An arginine on one of the target's strands was the most distinctive residue of the site, with a ring of binder glutamates around it in the starting model. The target was an HU family DNA-binding protein from a Planctomycetota bacterium, and the starting design was a helical minibinder of 86 residues.

Target sequence: MTTSGDNGTFSTDGQPIGSARPTAGQRRRETIAKRTIAERIAERHGLGQVQTLQVIQAFLDEVVDELAKGNRLEFRDFGVFETVTRKARTALNPKTLEKVPVKSRTVVKFKVGRLLKDKVENLSQQDDAGTDVAKP

Starting binder: SPELTKEYEEVLDEAIEAENDPEPFFITLIEQYNLLPPLKDPELKKYAKQFYNFIDEAMKNGVSRKVYNEGIKVGKKAYKRLKELQ

Here is the predicted structure of the unmutated complex.
Amino acid sequence: MTTSGDNGTFSTDGQPIGSARPTAGQRRRETIAKRTIAERIAERHGLGQVQTLQVIQAFLDEVVDELAKGNRLEFRDFGVFETVTRKARTALNPKTLEKVPVKSRTVVKFKVGRLLKDKVENLSQQDDAGTDVAKP
Amino acid sequence: SPELTKEYEEVLDEAIEAENDPEPFFITLIEQYNLLPPLKDPELKKYAKQFYNFIDEAMKNGVSRKVYNEGIKVGKKAYKRLKELQ
């Protein structure tokens, strides 16, 4: 049993004894915590785990701060984070013919970079094993 | 047009995000309806009629789980059709 969250929600990390293995052709999705990534990076690079986690958190904080300013973050080969704002507008309720004000909304959009897109597409190749069908 | 398809996608994204927010979701039903009827395509006209019915039902009975689920399903079909036509 594995659960994780990066927004202040945590669970006990670790697999219970006797965890079921995925069957062939069906793969379980794991939720990977920020701490797990930090531990891997620290080990790989010979760094302290606490400091590595602090740097990773600081990076995420910078991403939040820049997006909150409306700035665009471009990470070569990974992707682009940017904000998209739909301006306030007026809709028309077709039943009542009343005008409905619609508030402005700003959301974050992630555009996947080429390398990331290509690597993720390998999952489709695994699903298509044994049935190679041309797409329309 | 590509501009209409993008605008529709934005409304659809807002609809999906409003799963537990009846009032914002209801507004997205109205917006999806507003964007579809000027179009000549018979399939899109059918979807517009369905949104009209969702608006009517939501006004009478509120945004139920059924209205949300069917609204998203129809919204995705409309988006797919818009992409085919651009």

All structures and effects here came from comparing computed models of the interface, and none was measured.

That arginine, Arg86, formed salt bridges with the binder's Glu10 and Glu14 on helix 1 and Glu31 on helix 2. Helix 2 also lay against target Asn93, Val100 and Val102, while helix 3 met the target loop at Pro94 and Lys95. Each mutant was made from the best design so far, the incumbent.

## Mutant 1: positions 10, 14, 26 and 52

The variant with Glu10 to Arg, Glu14 to His, Phe26 to Leu and Tyr52 to Asp was predicted to lose much of its affinity. Both glutamates had paired with target Arg86, Tyr52 had rested on target Pro94 and Lys95, and Phe26 had only grazed target Asn93. The mutant could not be placed reliably. Charge repulsion near Arg86 was a plausible cause, though no substitution was isolated.

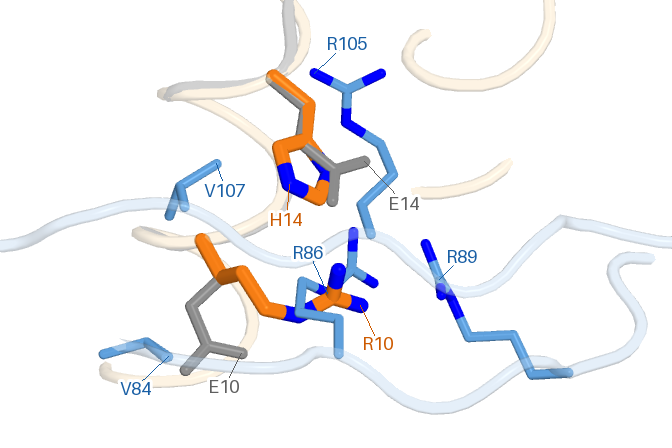
Glu14 to His and Glu10 to Arg on the earlier pose near target Arg86, Arg89 and Arg105, with old side chains gray, new ones orange and target residues blue. Dashes in these pictures mark polar contacts in a single prediction; the text counts only contacts that most of the models share.

## Mutant 2: position 17

Glu17 to Ala raised the predicted affinity relative to the incumbent. The helix 1 glutamate had made no lasting contact, whereas alanine sat against target Val107, probably a better match for that nonpolar side chain. Binder Glu9 and Asp13 gained contacts with target Lys109, and Val11 with target Arg86, although Glu10 lost its salt bridge and helix 2 lost some packing. This mutant became the incumbent.

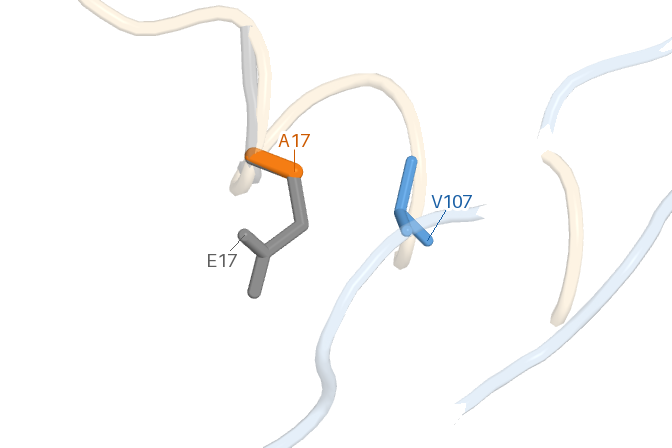
Glu17 to Ala beside target Val107, with the old binder laid onto the new pose.

## Mutant 3: positions 9, 10, 24 and 34

Compared with the incumbent, the binder carrying Glu9 to Asp, Glu10 to Tyr, Pro24 to Tyr and Asn34 to Trp showed a large loss of computed affinity. Tyr10 added contact with target Val84, Tyr24 hydrogen-bonded to target Arg89, and Trp34 kept the hydrogen bond to the backbone of target Leu92. However, Asp9 no longer paired with target Lys109, the binder shifted, and Glu14 let go of target Arg105. The added contacts apparently could not offset these losses.

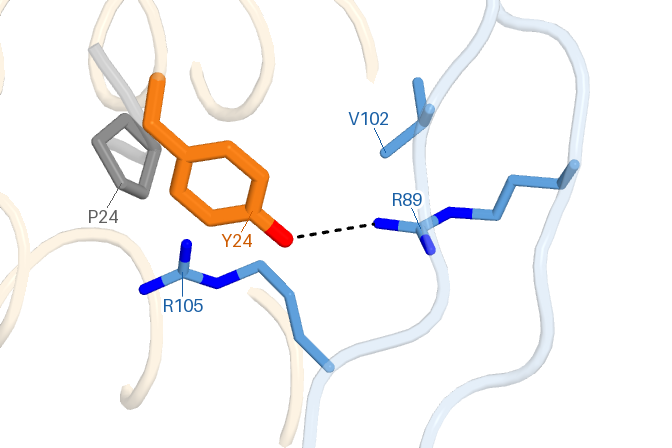
Pro24 to Tyr with target Arg89, Val102 and Arg105.

## Mutant 4: positions 9, 10, 31 and 56

The variant combining Glu9 to Arg, Glu10 to Met, Glu31 to Met and Asp56 to Asn was expected to bind far more weakly. The original acids had met the target's basic side chains: Glu9 at Lys109, Glu10 at Arg86, Glu31 at Arg86 and Arg89, and Asp56 at Lys95. No dependable complex emerged without them, suggesting that their charge mattered collectively.

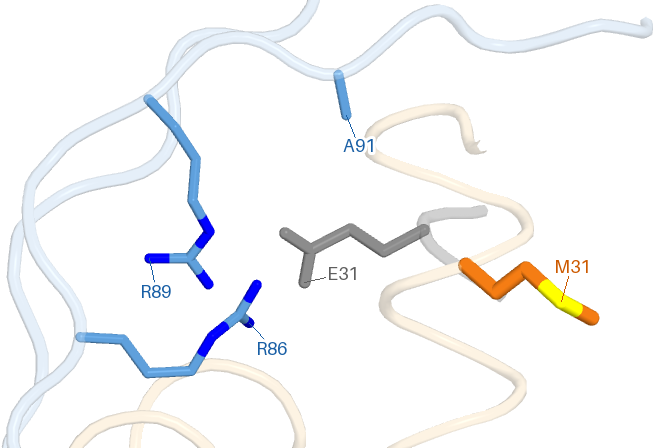
Glu31 to Met on the earlier pose, near target Arg86, Arg89 and Ala91.

## Mutant 5: position 14

With Glu14 to Tyr, modelled affinity fell far below the incumbent's. The glutamate had bridged target Arg86, Arg89 and Arg105. A bulky neutral ring could not supply those salt bridges, which may explain why the binder's position became uncertain.

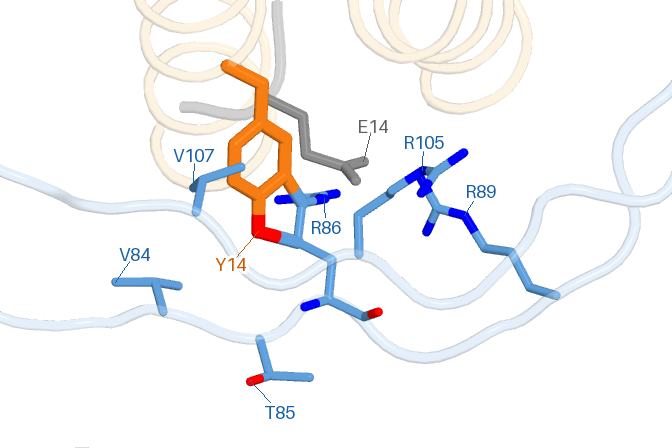
Glu14 to Tyr among target Arg86, Arg89, Arg105 and Val107.

## Mutant 6: positions 17, 23, 24 and 30

Against the incumbent, the binder carrying Ala17 to Asp, Glu23 to Lys, Pro24 to Phe and Ile30 to Met showed a steep predicted loss of affinity. Ala17, Pro24 and Ile30 had touched target Val107, Arg105 and Asn93 respectively, while Glu23 had no regular partner. The new contacts were unresolved, but returning an acid to the spot beside Val107 may have contributed.

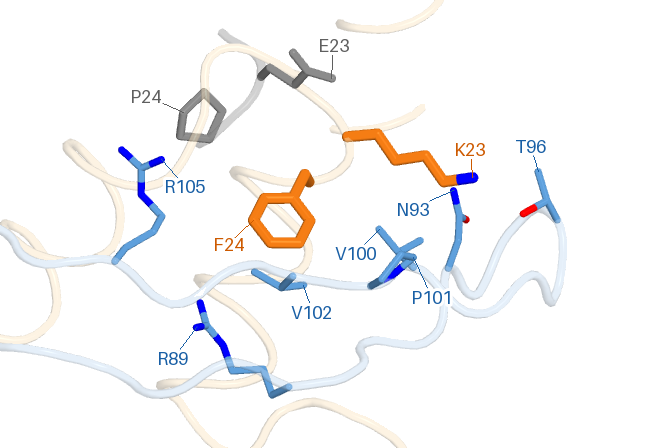
Pro24 to Phe and Glu23 to Lys on the earlier pose, with target Val100, Val102 and Arg105.

## Mutant 7: position 14

The Glu14 to Asp variant was predicted to lose affinity. The shorter acid still paired with target Arg86 and Arg105, but gave up its packing on them and its salt bridge to target Arg89. The binder moved, and Glu9 and Asp13 lost contacts with target Lys109. Keeping the charge seemed insufficient without the reach.

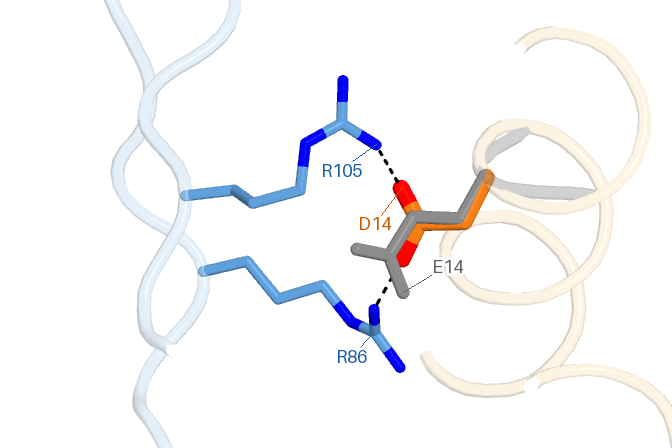
Glu14 to Asp near target Arg86 and Arg105, with the old binder laid onto the new pose.

## Mutant 8: position 13

Asp13 to Ile sharply lowered the computed affinity relative to the incumbent. This helix 1 aspartate had lain against target Lys109 and formed a salt bridge with it. Isoleucine offered the lysine no charge, a possible reason that no convincing arrangement was found.

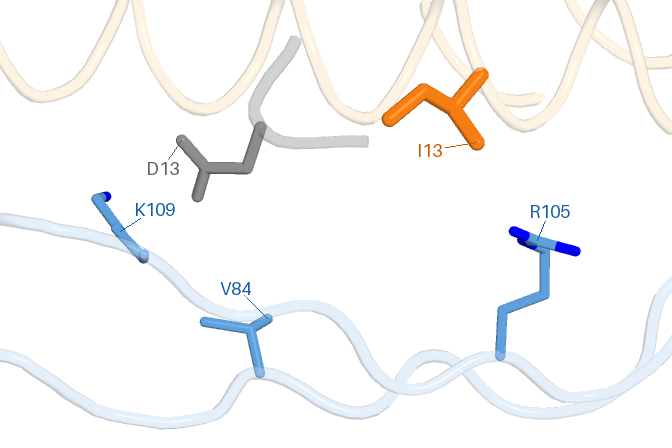
Asp13 to Ile on the earlier pose, with target Val84, Arg105 and Lys109.

## Mutant 9: position 13

Compared with the incumbent, the binder carrying Asp13 to Glu showed a large drop in expected affinity. Glutamate retained the charge that had paired with target Lys109, yet the complex was poorly defined. Taken with the isoleucine result, this suggested that the position needed aspartate's short length and shape.

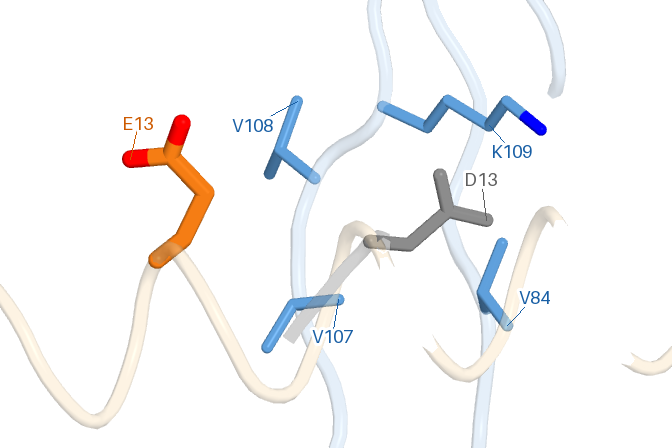
Asp13 to Glu on the earlier pose, with target Val84, Val107 and Lys109.

## Mutant 10: position 34

The Asn34 to Met variant was predicted to lose affinity heavily. From helix 2, the asparagine had hydrogen-bonded to the backbone of target Leu92. Methionine could not replace that amide, and the binder found no settled position, so the bond may have helped align the helix along the strand.

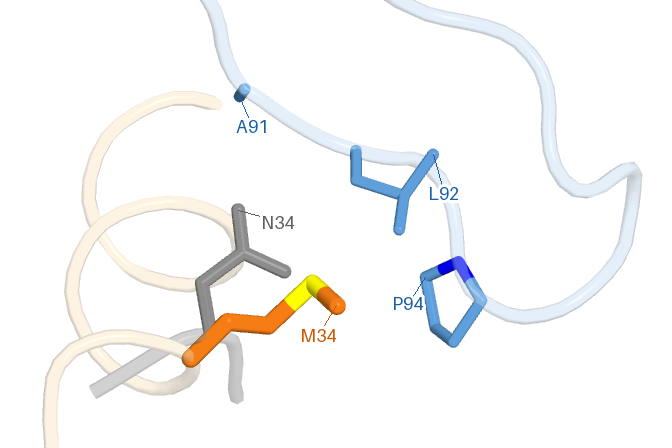
Asn34 to Met on the earlier pose, beside target Ala91, Leu92 and Pro94.

## Mutant 11: position 11

With Val11 to Leu, modelled affinity rose above the incumbent's. Both side chains leaned on target Arg86 from helix 1, so the contacts did not explain the gain. The longer leucine may have fitted the arginine's aliphatic stem better. The new incumbent carried Leu11 and Ala17.

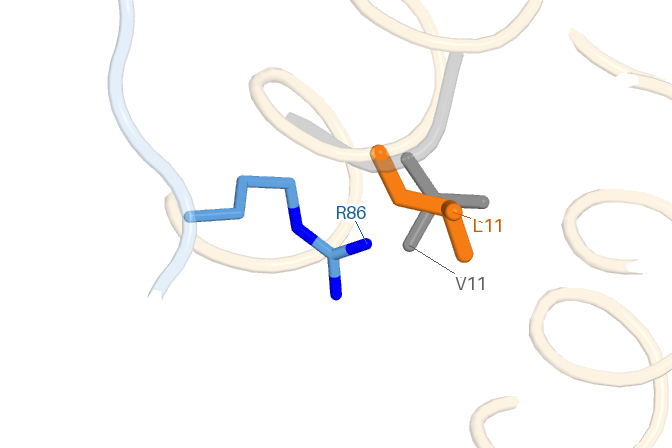
Val11 to Leu beside target Arg86.

## Mutant 12: position 14

Against the new incumbent, the binder carrying Glu14 to Leu showed a large predicted loss of affinity. Leucine removed the charge that had paired with target Arg86, Arg89 and Arg105, presumably leaving that cluster short of acidic partners. The resulting placement was too doubtful to interpret.

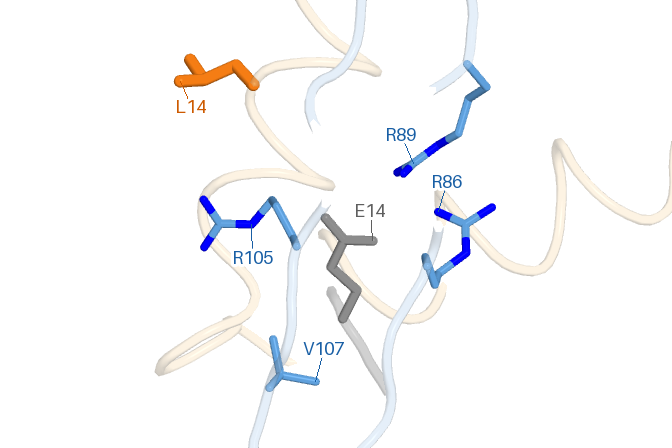
Glu14 to Leu on the earlier pose, among target Arg86, Arg89, Arg105 and Val107.

## Mutant 13: position 55

The Ile55 to Val variant was expected to keep about the incumbent's affinity. Valine preserved the helix 3 contact with target Pro94, which binder Ile30 now touched too. A smaller nonpolar side chain seemed adequate against the proline ring, but the substitution was not kept.

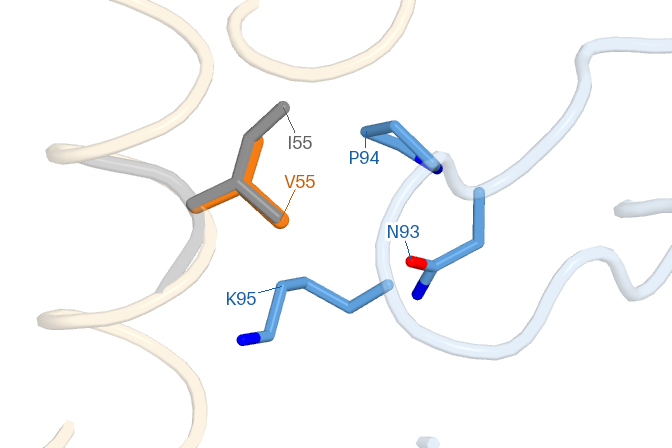
Ile55 to Val near target Asn93, Pro94 and Lys95, with the old binder laid onto the new pose.

## Mutant 14: position 14

Glu14 to Asp, now alongside Leu11, greatly lowered the predicted affinity. Aspartate held the salt bridges to target Arg86, Arg89 and Arg105 but lost glutamate's packing, and binder Glu9 and Asp13 again lost contacts with target Lys109. This strengthened the inference that side-chain length mattered here.

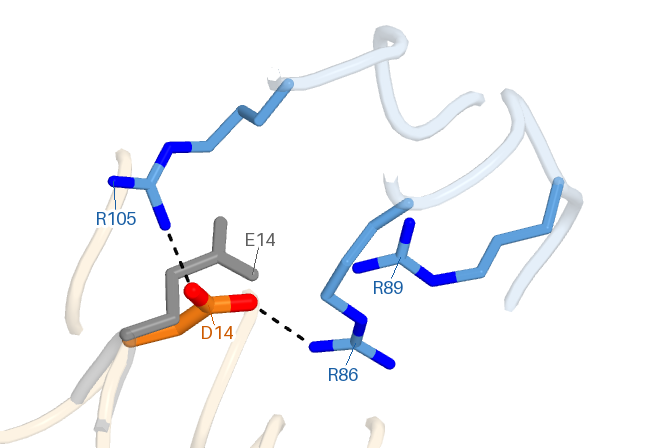
Glu14 to Asp with target Arg86, Arg89 and Arg105, the old binder laid onto the new pose.

## Mutant 15: position 30

Compared with the incumbent, the binder carrying Ile30 to Met showed essentially no change in computed affinity. Methionine kept the contact with target Asn93 and extended to target Ala91 and Val100. The wider contact brought no evident benefit, and the incumbent stood.

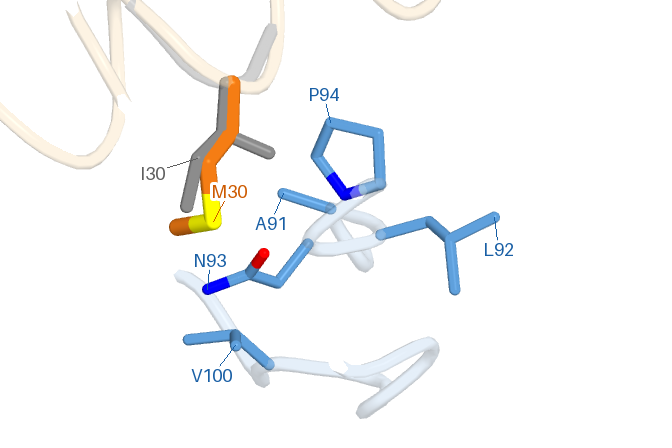
Ile30 to Met with target Ala91, Asn93 and Val100.

## Mutant 16: positions 14, 30, 37 and 38

The variant with Glu14 to Leu, Ile30 to Leu, Pro37 to Val and Pro38 to Lys was predicted to gain affinity. Leu14 nestled against target Arg86, Arg105 and Val107, and Leu30 reached target Val100 as well as Asn93. Positions 37 and 38 had no stable target contact before or after.

Binder Glu7 newly bridged target Arg86 and Arg89, perhaps taking over the electrostatic role of Glu14, while Glu31 lost its link to Arg89. Since Leu14 alone had fared badly, it appeared to depend on one or more of its companions, though none could be credited individually. All four substitutions passed into the incumbent.

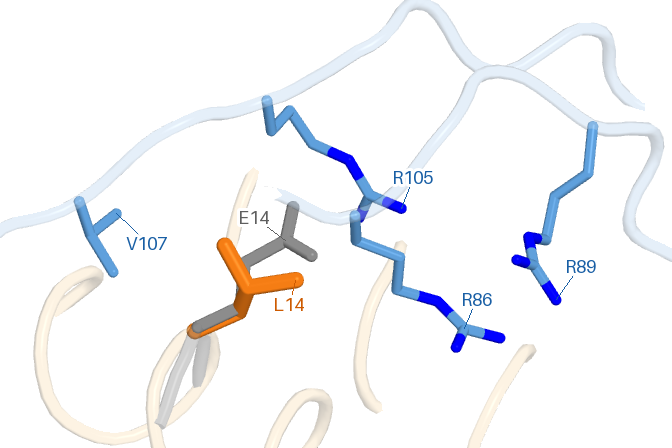
Glu14 to Leu among target Arg86, Arg89, Arg105 and Val107.

## Mutant 17: position 55

Ile55 to Glu lowered the modelled affinity far below the incumbent's. Isoleucine had covered target Pro94, and with glutamate the binder lacked a trustworthy position. As valine had been tolerated, the likely problem was a charge against the nonpolar ring.

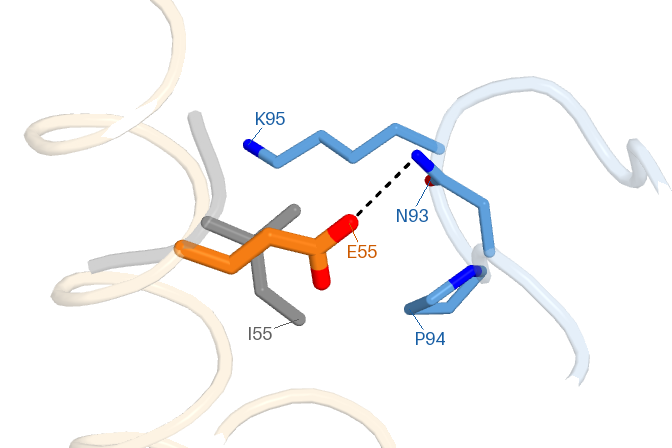
Ile55 to Glu near target Asn93, Pro94 and Lys95.

## What the target wanted

The best design was mutant 16, with a confidently modelled interface and a predicted affinity far above that of the start. It carried Val11 to Leu, Glu14 to Leu, Glu17 to Ala, Ile30 to Leu, Pro37 to Val and Pro38 to Lys.

Final binder: SPELTKEYEELLDLAIAAENDPEPFFITLLEQYNLLVKLKDPELKKYAKQFYNFIDEAMKNGVSRKVYNEGIKVGKKAYKRLKELQ

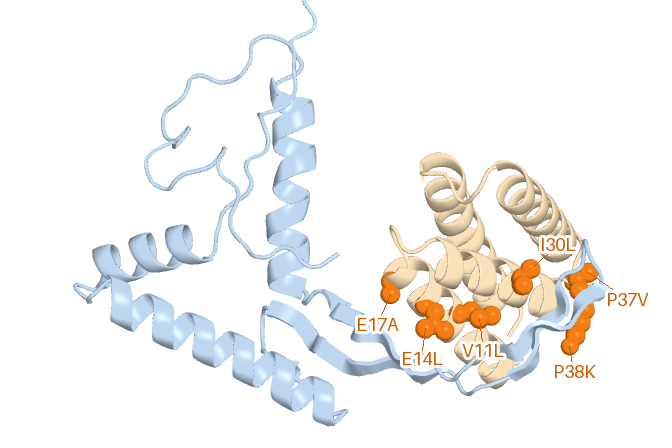
The final complex, with the target pale blue, the binder pale orange and side chains that differ from the start as orange spheres.

The predictions favored acids facing the target's basic residues: binder Glu7 and Glu31 at the Arg86, Arg89 and Arg105 cluster, Glu9 and Asp13 at Lys109, and Asp56 at Lys95. Among these they favored nonpolar packing, with Leu11 on target Arg86 and a small Ala17 on target Val107. Position 14 suited glutamate, or leucine in the combination where Glu7 paired with the arginines. Further along, the models favored a hydrogen bond from position 34 to the backbone of target Leu92 and isoleucine or valine at position 55 against target Pro94, while position 30 accepted several nonpolar side chains.

The changes to avoid, by these predictions, were stripping several interface acids at once, replacing Asp13 even with glutamate, and placing aspartate or tyrosine at position 14, methionine at 34, or an acid at 17 or 55.